Mutating a minibinder against anti-sigma F factor

Target, anti-sigma F factor from Spirochaetota (possibly a single domain): MRKILIDDAHELFRKDGMNYIELASDYRQIRYYTLLLIKHSRPRSDERLLLEQQVSEIIKNAVKHGNNCDPEKLVRVWYRFTDSEARMIVTDEGLGFADLEKWNIFNEKREGYINKGDYESLMHYASWRTAKSDKFDGGNALFAAVEYWTRGVVFSGKRNTIAVGKSFYEDVMNSEDDV

Starting binder, 63 residues in two helices: SDRLKRLIRLLLMFMNYYNSLEEEISEFESDGEDNSDIIARLKEWLKKVEAAMEKTIKEIMQQ

The predicted pose of the binder on its target:
């Protein structure tokens, strides 16, 4: 079961061999930033769809949720996108998502409904919802993130840095089914 | 089955992407600027996500 960790010592925070860039907190540039970060990765076209959206969601969260689109604040990115792996570490200058532990409890309930085959109940848990979380907290994006980033999704103790990883070969080896 | 569970997880992922893209498009439509180029690209992306959702739903219904 995939869950979000809070662990400053996690291996996904190792920056060795990664490229580095600083991005302005400009909401209008998020898709451009995403394409810039992944331009040397050549996964299958359906994988490209997932990768591009996932990277865009993480950058958007840092720009909007973390930095509140403040032109004086930077998003700092360490990244390595190849044909075999995707890794990214993103730091904003904000306080991060404070309810990650509550989010993990909510996600455990979703997982329980999937495992029981109770898909009617699952539909009531299809999205993270609070009065305060709908627009800017990024909680719904984290459901997709834990499914996509198979090497993990980890936050720093301050929750202003996220580290994610995926091995494209690892997914192929874990699934023997080709379509 | 395990395949059904994987398809359900994939569908949930695409549902989140769809909602995120709709929100992003709505924000660009309402910010008072001319964003026609980026909105067109986002709508094209939304169509790809919709197609992926439809494919996933069909595979679920065949289980």
């Amino acid at each position: 079961m995939r869950k979000i960790l809070i662990d400053d010592a996690h291996e996904l925070f190792r920056k060795d061999g990664m490229n580095y860039i600083e991005l302005a907190s400009d909401y209008r540039q998020i898709r451009y930033y995403t394409l810039l970060l992944i331009k040397h990765s050549r996964p299958r076209s359906d994988e490209r769809l997932l990768l591009e959206q996932q990277v865009s969601e993480i950058i958007k969260n840092a720009v909007k949720h973390g930095n509140n689109c403040d032109p004086e604040k930077l998003v700092r990115v360490w990244y390595r996108f190849t044909d075999s792996e995707a890794r990214m570490i993103v730091t904003d200058e904000g306080l991060g998502f404070a309810d990650l532990e509550k989010w993990n409890i909510f996600n455990e309930k979703r997982e329980g409904y999937i495992n029981k085959g109770d898909y009617e109940s699952l539909m009531h848990y299809a999205s993270w919802r609070t009065a305060k979380s709908d627009k800017f907290d990024g909680g719904n994006a984290l459901f997709a993130a834990v499914e996509y980033w198979t090497r993990g999704v980890v936050f720093s103790g301050k929750r202003n840095t996220i580290a994610v990883g995926k091995s494209f070969y690892e997914d192929v080896m874990n699934s023997e089914d080709d379509v | 089955s395990d395949r059904l569970k994987r398809l359900i997880r994939l569908l949930l992922m695409f549902m989140n992407y769809y909602n995120s893209l709709e929100e992003e498009i709505s924000e660009f439509e309402s910010d008072g600027e001319d964003n026609s180029d980026i909105i067109a690209r986002l709508k094209e992306w939304l169509k790809k996500v919709e197609a992926a959702m439809e494919k996933t739903i069909k595979e679920i219904m065949q289980q």

The site is mostly helical. The binder's first helix runs from target Tyr119 and Ile114, past Leu50, Ala144 and Tyr148, to a polar stretch around Glu57 and Lys60, ending near Tyr27 and Arg28. Its second helix lies against target Arg31, Leu49 and Glu52. All complexes here are modeled, so structures and binding outcomes alike are predictions, not measurements. Each mutant is compared with the parent, the best design up to that point.

As far as predicted binding goes, E23H/W45Y is neutral. Binder Glu23 has no lasting target contact, and histidine only grazes target Lys64 and Asp137. On the second helix, Trp45 rests against target Leu49 and Glu52. Tyrosine keeps Leu49, reaches Arg31 and hydrogen-bonds to Glu52, apparently an even trade. The parent stays.

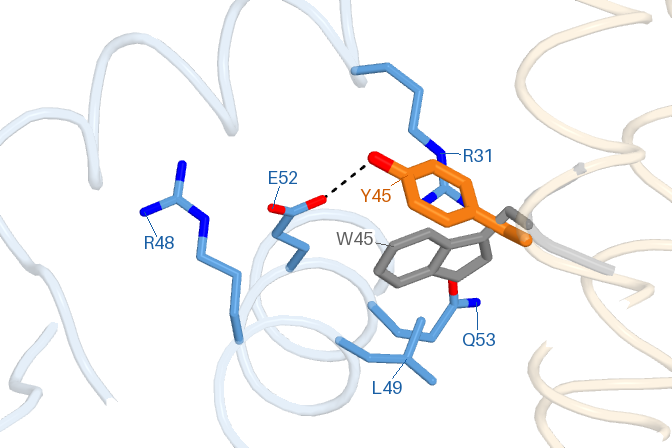
W45Y near target Arg31, Leu49 and Glu52, with the old side chain gray, the new one orange and target residues blue. The close-ups each come from a single predicted structure, whose polar contacts are dashed; some don't hold up in repeat predictions, and the text doesn't count them.

Model output for M13L/W45Y: improved binding. Binder Met13 sits against target Leu50, Ala144 and Tyr148, and leucine holds these while adding Glu147. Tyr45 again hydrogen-bonds to target Glu52. Binder Tyr17 exchanges target Leu50 and Gln54 for Leu49 and a hydrogen bond to Arg31. Since W45Y was also in the neutral mutant, Leu13 is the likelier contributor, perhaps fitting this largely nonpolar patch with less flexibility than methionine. Both mutations carry forward.

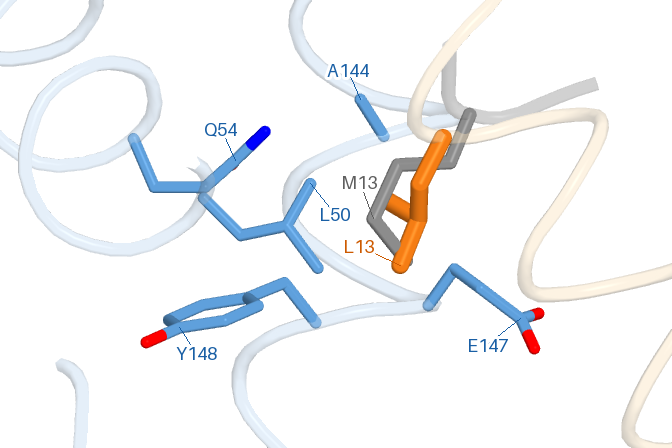
M13L among target Leu50, Ala144, Glu147 and Tyr148.

In the modeled complex, I8E/E33W is an affinity-neutral change. Binder Ile8 leans on target Tyr119, and glutamate keeps that contact and adds a hydrogen bond. In the binder's loop, tryptophan lies against target Arg28 just as Glu33 did. Binder Leu4 loses Tyr119, one of several small shifts that may cancel any gain. The parent stays.

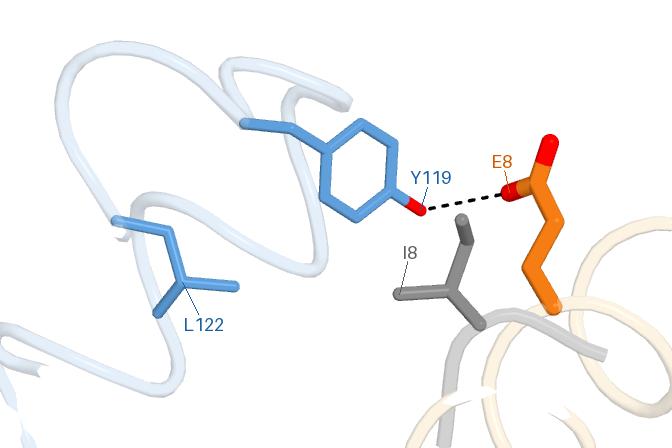
I8E beside target Tyr119 and Leu122.

Here is the prediction for L4E/F28R: binding is sharply down. Glutamate still meets target Tyr119, as binder Leu4 did. At the other end of the helix, Phe28 lies against target Tyr27 and Arg28, whereas its replacement loses the tyrosine and hardly reaches the arginine. Trading an aromatic ring for a positive charge beside another is a plausible cause, though L4E may share the cost. Neither is kept.

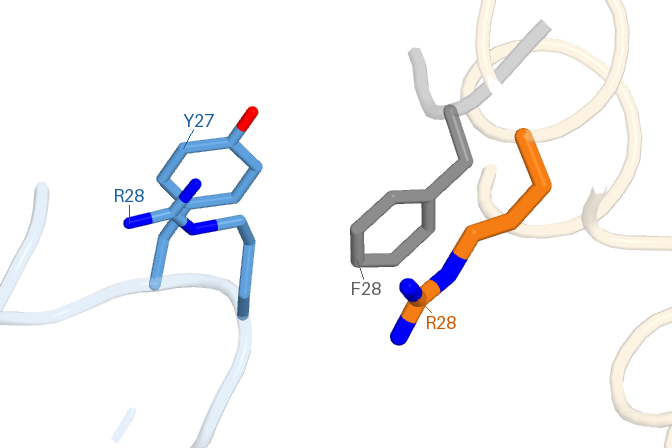
F28R beside target Tyr27 and Arg28.

For computed binding to the target, E24Y/K48T is detrimental. Binder Glu24 forms a salt bridge with target Arg31, while tyrosine instead hydrogen-bonds to the backbone of target Tyr27. Threonine retains the contact of binder Lys48 with target Leu49. Losing an acid in this basic neighborhood may matter, but the salt bridge from binder Lys55 to target Asp46 also disappears. The parent stays.

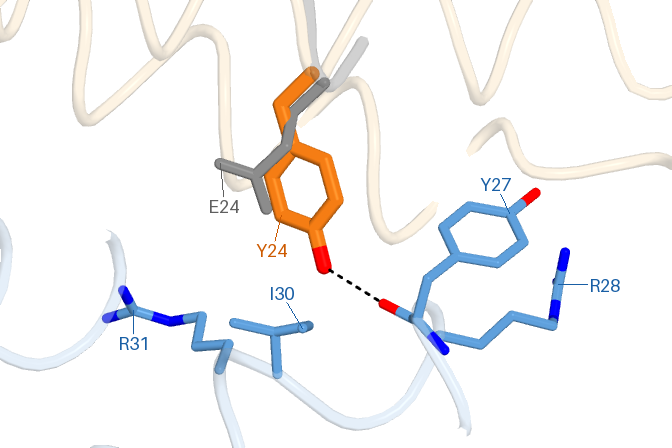
E24Y near target Tyr27, Arg28 and Arg31.

Model output for R9W/F28Y: greatly impaired binding. Binder Arg9, though close to the like-charged target Arg2, pairs with Glu111 and Glu147 and lies along Ile114. Tryptophan retains only Glu147, through packing and a hydrogen bond. Tyr28 preserves the phenylalanine's contacts, so suspicion falls on position 9, where a bulky ring may fit poorly. Both are dropped.

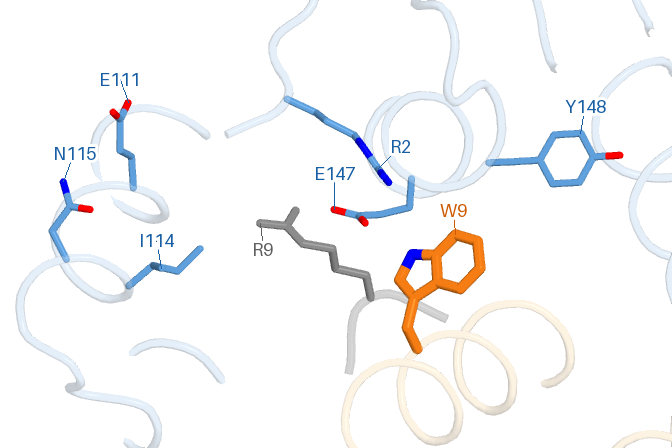
R9W near target Glu111, Ile114 and Glu147.

For the binder on its target, R9Q/E24R is a predicted affinity-reducing change. Glutamine, like tryptophan, holds target Glu147 but gives up Ile114 and the salt bridges of binder Arg9. Reversing the charge at binder position 24 removes the pairing with target Arg31 and puts arginine close to target Lys60. Either mutation could account for the loss, and the parent stays.

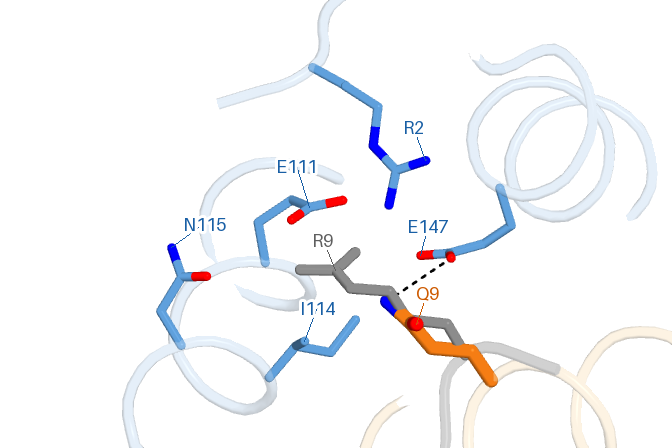
R9Q near target Glu111, Ile114 and Glu147.

Here is the computed call for R6N/D31S: binding is flat. Neither arginine nor asparagine at binder position 6 engages the target consistently. Binder Asp31 hydrogen-bonds to target Tyr27 and pairs with Arg28, and serine does neither. These polar contacts seem dispensable, perhaps because water competes for them at the rim. The parent stays.

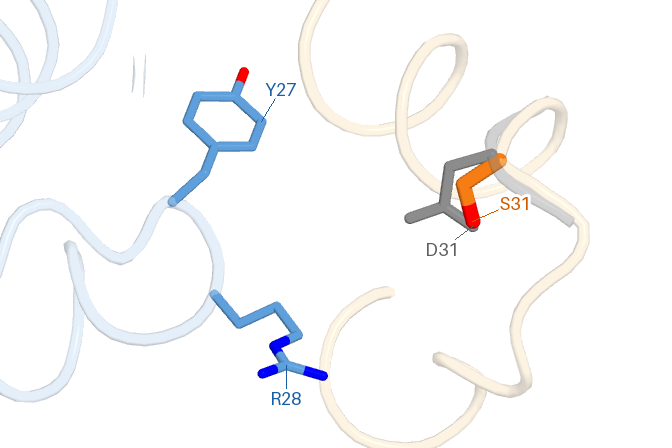
D31S beside target Tyr27 and Arg28.

As far as modeled binding goes, Y17M/L42D is beneficial. Methionine keeps the contacts of binder Tyr17 with target Leu49 and Gln53 but lacks its hydrogen bond to Arg31. Binder Leu42 only brushes that arginine, and aspartate makes no stable contact. Binder Ile38 and Arg41 now settle against target Arg28 and Arg31, respectively, while Glu24 loses its bridge to Arg31. A flexible side chain may fit better at 17, or an acid at 42 may suit the basic surface, but the contacts do not settle it. This mutant becomes the parent.

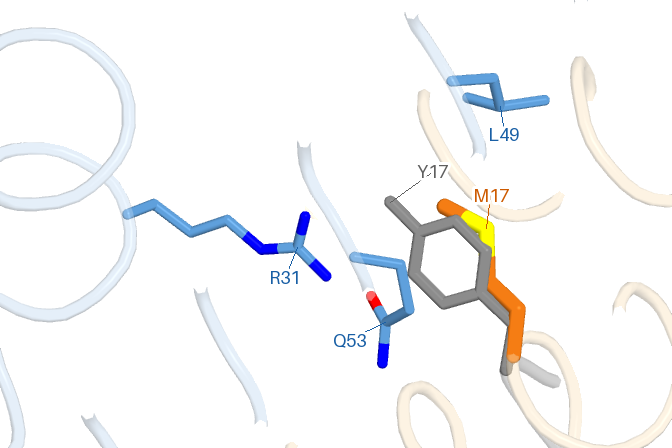
Y17M near target Arg31, Leu49 and Gln53.

Model output for S20Y/F28Y: essentially unaltered binding. Binder Ser20 hydrogen-bonds to target Gln53, Glu57 and Lys60, and tyrosine packs against the same residues instead. Tyr28 keeps the ring contacts and adds a hydrogen bond to the backbone of target Tyr27. Its tolerance here strengthens the case against the earlier Trp9. The parent stays.

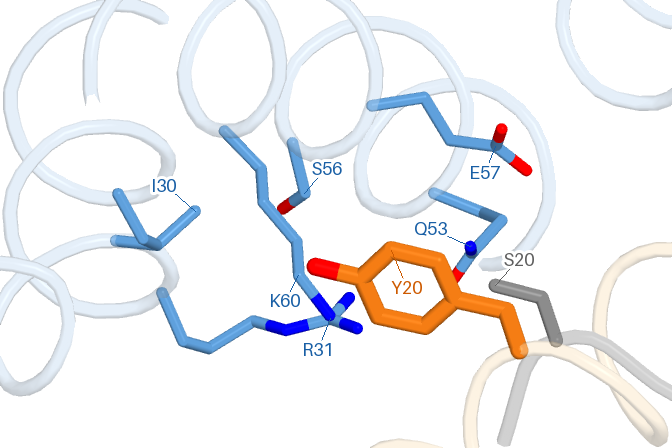
S20Y against target Gln53, Glu57 and Lys60.

In complex with the target, I38F/M61K is predicted to be affinity-neutral. On the binder's second helix, phenylalanine extends the contact of Ile38 with target Arg28 to Tyr32. Position 61 stays clear of the target with either side chain. Binder Glu24 and Asp42 form salt bridges with target Arg31, yet the added contacts bring no clear benefit. Neither mutation is kept.

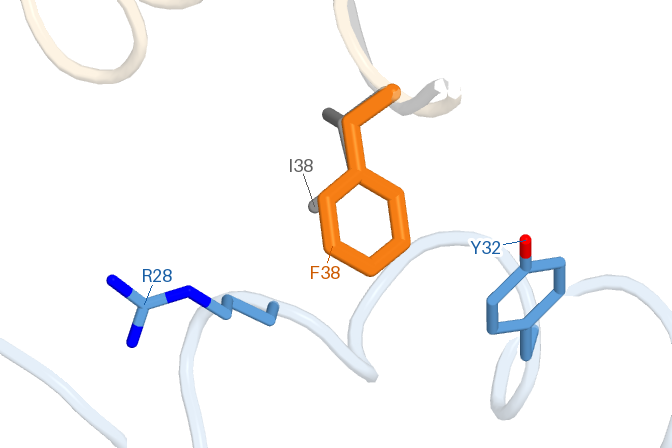
I38F beside target Arg28 and Tyr32.

Here is the modeled call for I8L/M17L: binding is far down. Each leucine keeps its predecessor's partners, target Tyr119 at binder position 8 and target Leu49 and Gln53 at 17, so direct contacts do not explain the drop. Elsewhere, binder Tyr45 stops packing against target Leu49 and Glu52, and binder Asp31 loses its salt bridge. Branching at 17 might disturb the neighboring helix, but the mutations are not separated. The parent stays.

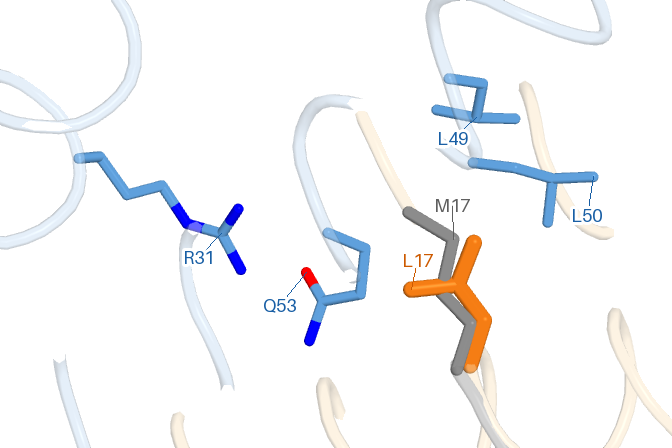
M17L near target Leu49, Leu50 and Gln53.

As far as predicted binding goes, R9L/E23A is neutral. Leucine lacks the salt bridges of binder Arg9 but stays against target Ile114 and Glu147, and it avoids the repulsion from target Arg2. Alanine removes the charge of binder Glu23 from near target Asp134. Unless that relief masks a loss, position 9 does not need a charge. Reaching Ile114 may matter more, since arginine and leucine do so while tryptophan and glutamine do not. The parent stays.

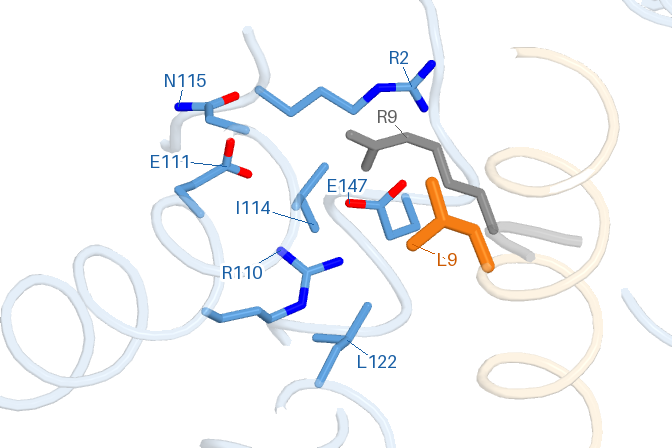
R9L near target Arg2, Ile114 and Glu147.

Model output for N16D/V49Q: impaired binding. Binder Asn16 rests on target Ala144, and aspartate leaves it for a salt bridge with Arg110. Glutamine contacts target Leu49 more fully than binder Val49 did, but binder Met17 loses that leucine and Ser20 loses its hydrogen bond to target Gln53. The new contacts may come at the expense of central ones. Both mutations are dropped.

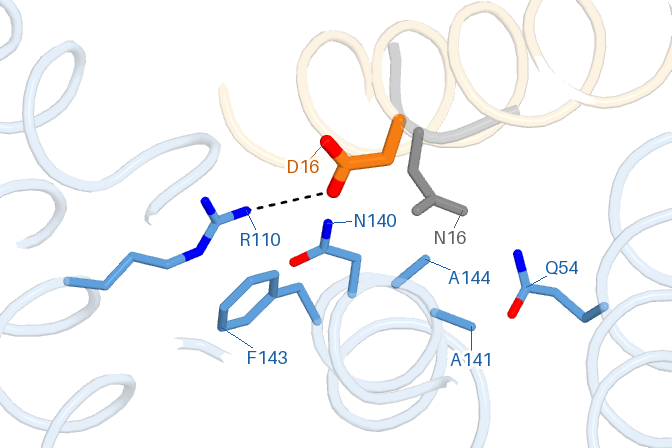
N16D near target Arg110, Asn140 and Ala144.

In the computed complex, K5M/S20P is a strongly affinity-reducing change. Binder Lys5 lies against target Asn115, while methionine only skims it and Ile114. Proline loses the hydrogen bonds of binder Ser20 to target Gln53, Glu57 and Lys60, and the whole binder shifts. Because the Tyr20 mutant also lacks those bonds and is tolerated, proline's distortion of the helix is the likelier cause. The parent stays.

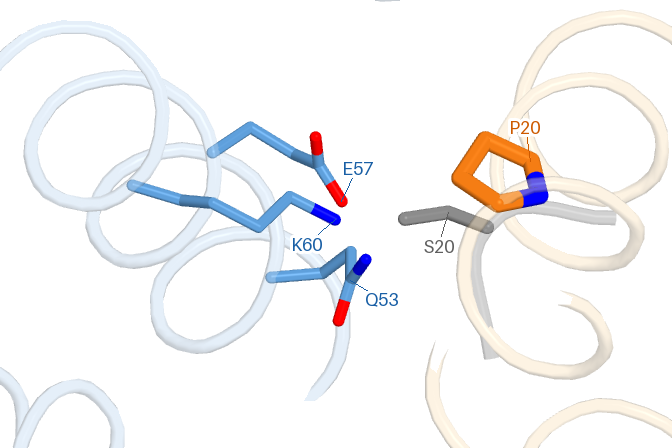
S20P near target Gln53, Glu57 and Lys60.

The best design overall is M13L/Y17M/L42D/W45Y, with a confidently modeled interface and predicted binding far better than the start: SDRLKRLIRLLLLFMNMYNSLEEEISEFESDGEDNSDIIARDKEYLKKVEAAMEKTIKEIMQQ

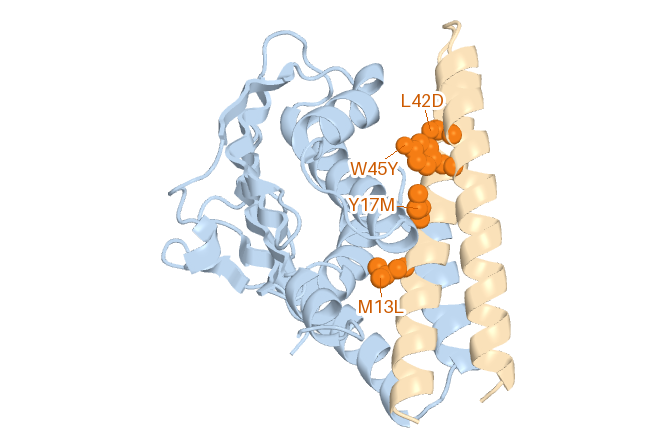
The final complex, with the target pale blue, the binder pale orange and side chains that differ from the start as orange spheres.

The predictions favor an unbroken first helix with a nonpolar center: binder Leu13 against target Leu50, Ala144 and Tyr148, and Met17 against target Leu49 and Gln53. Binder position 9 appears to want a side chain that reaches target Ile114, either arginine or leucine, and position 28 an aromatic ring against target Tyr27 and Arg28. Near the target's basic residues, the favored design has acids at binder positions 24 and 42. It also keeps neutral Asn16 over target Ala144 and uses Tyr45 against target Leu49 and Glu52.

The predictions disfavor mutants with proline at binder position 20, tryptophan or glutamine at 9, arginine or tyrosine at 24, or arginine at 28, as well as I8L/M17L and N16D/V49Q. All these mutations come in pairs, so individual blame is an inference. Extra hydrogen bonds or larger rings at the rim bring no clear predicted gain.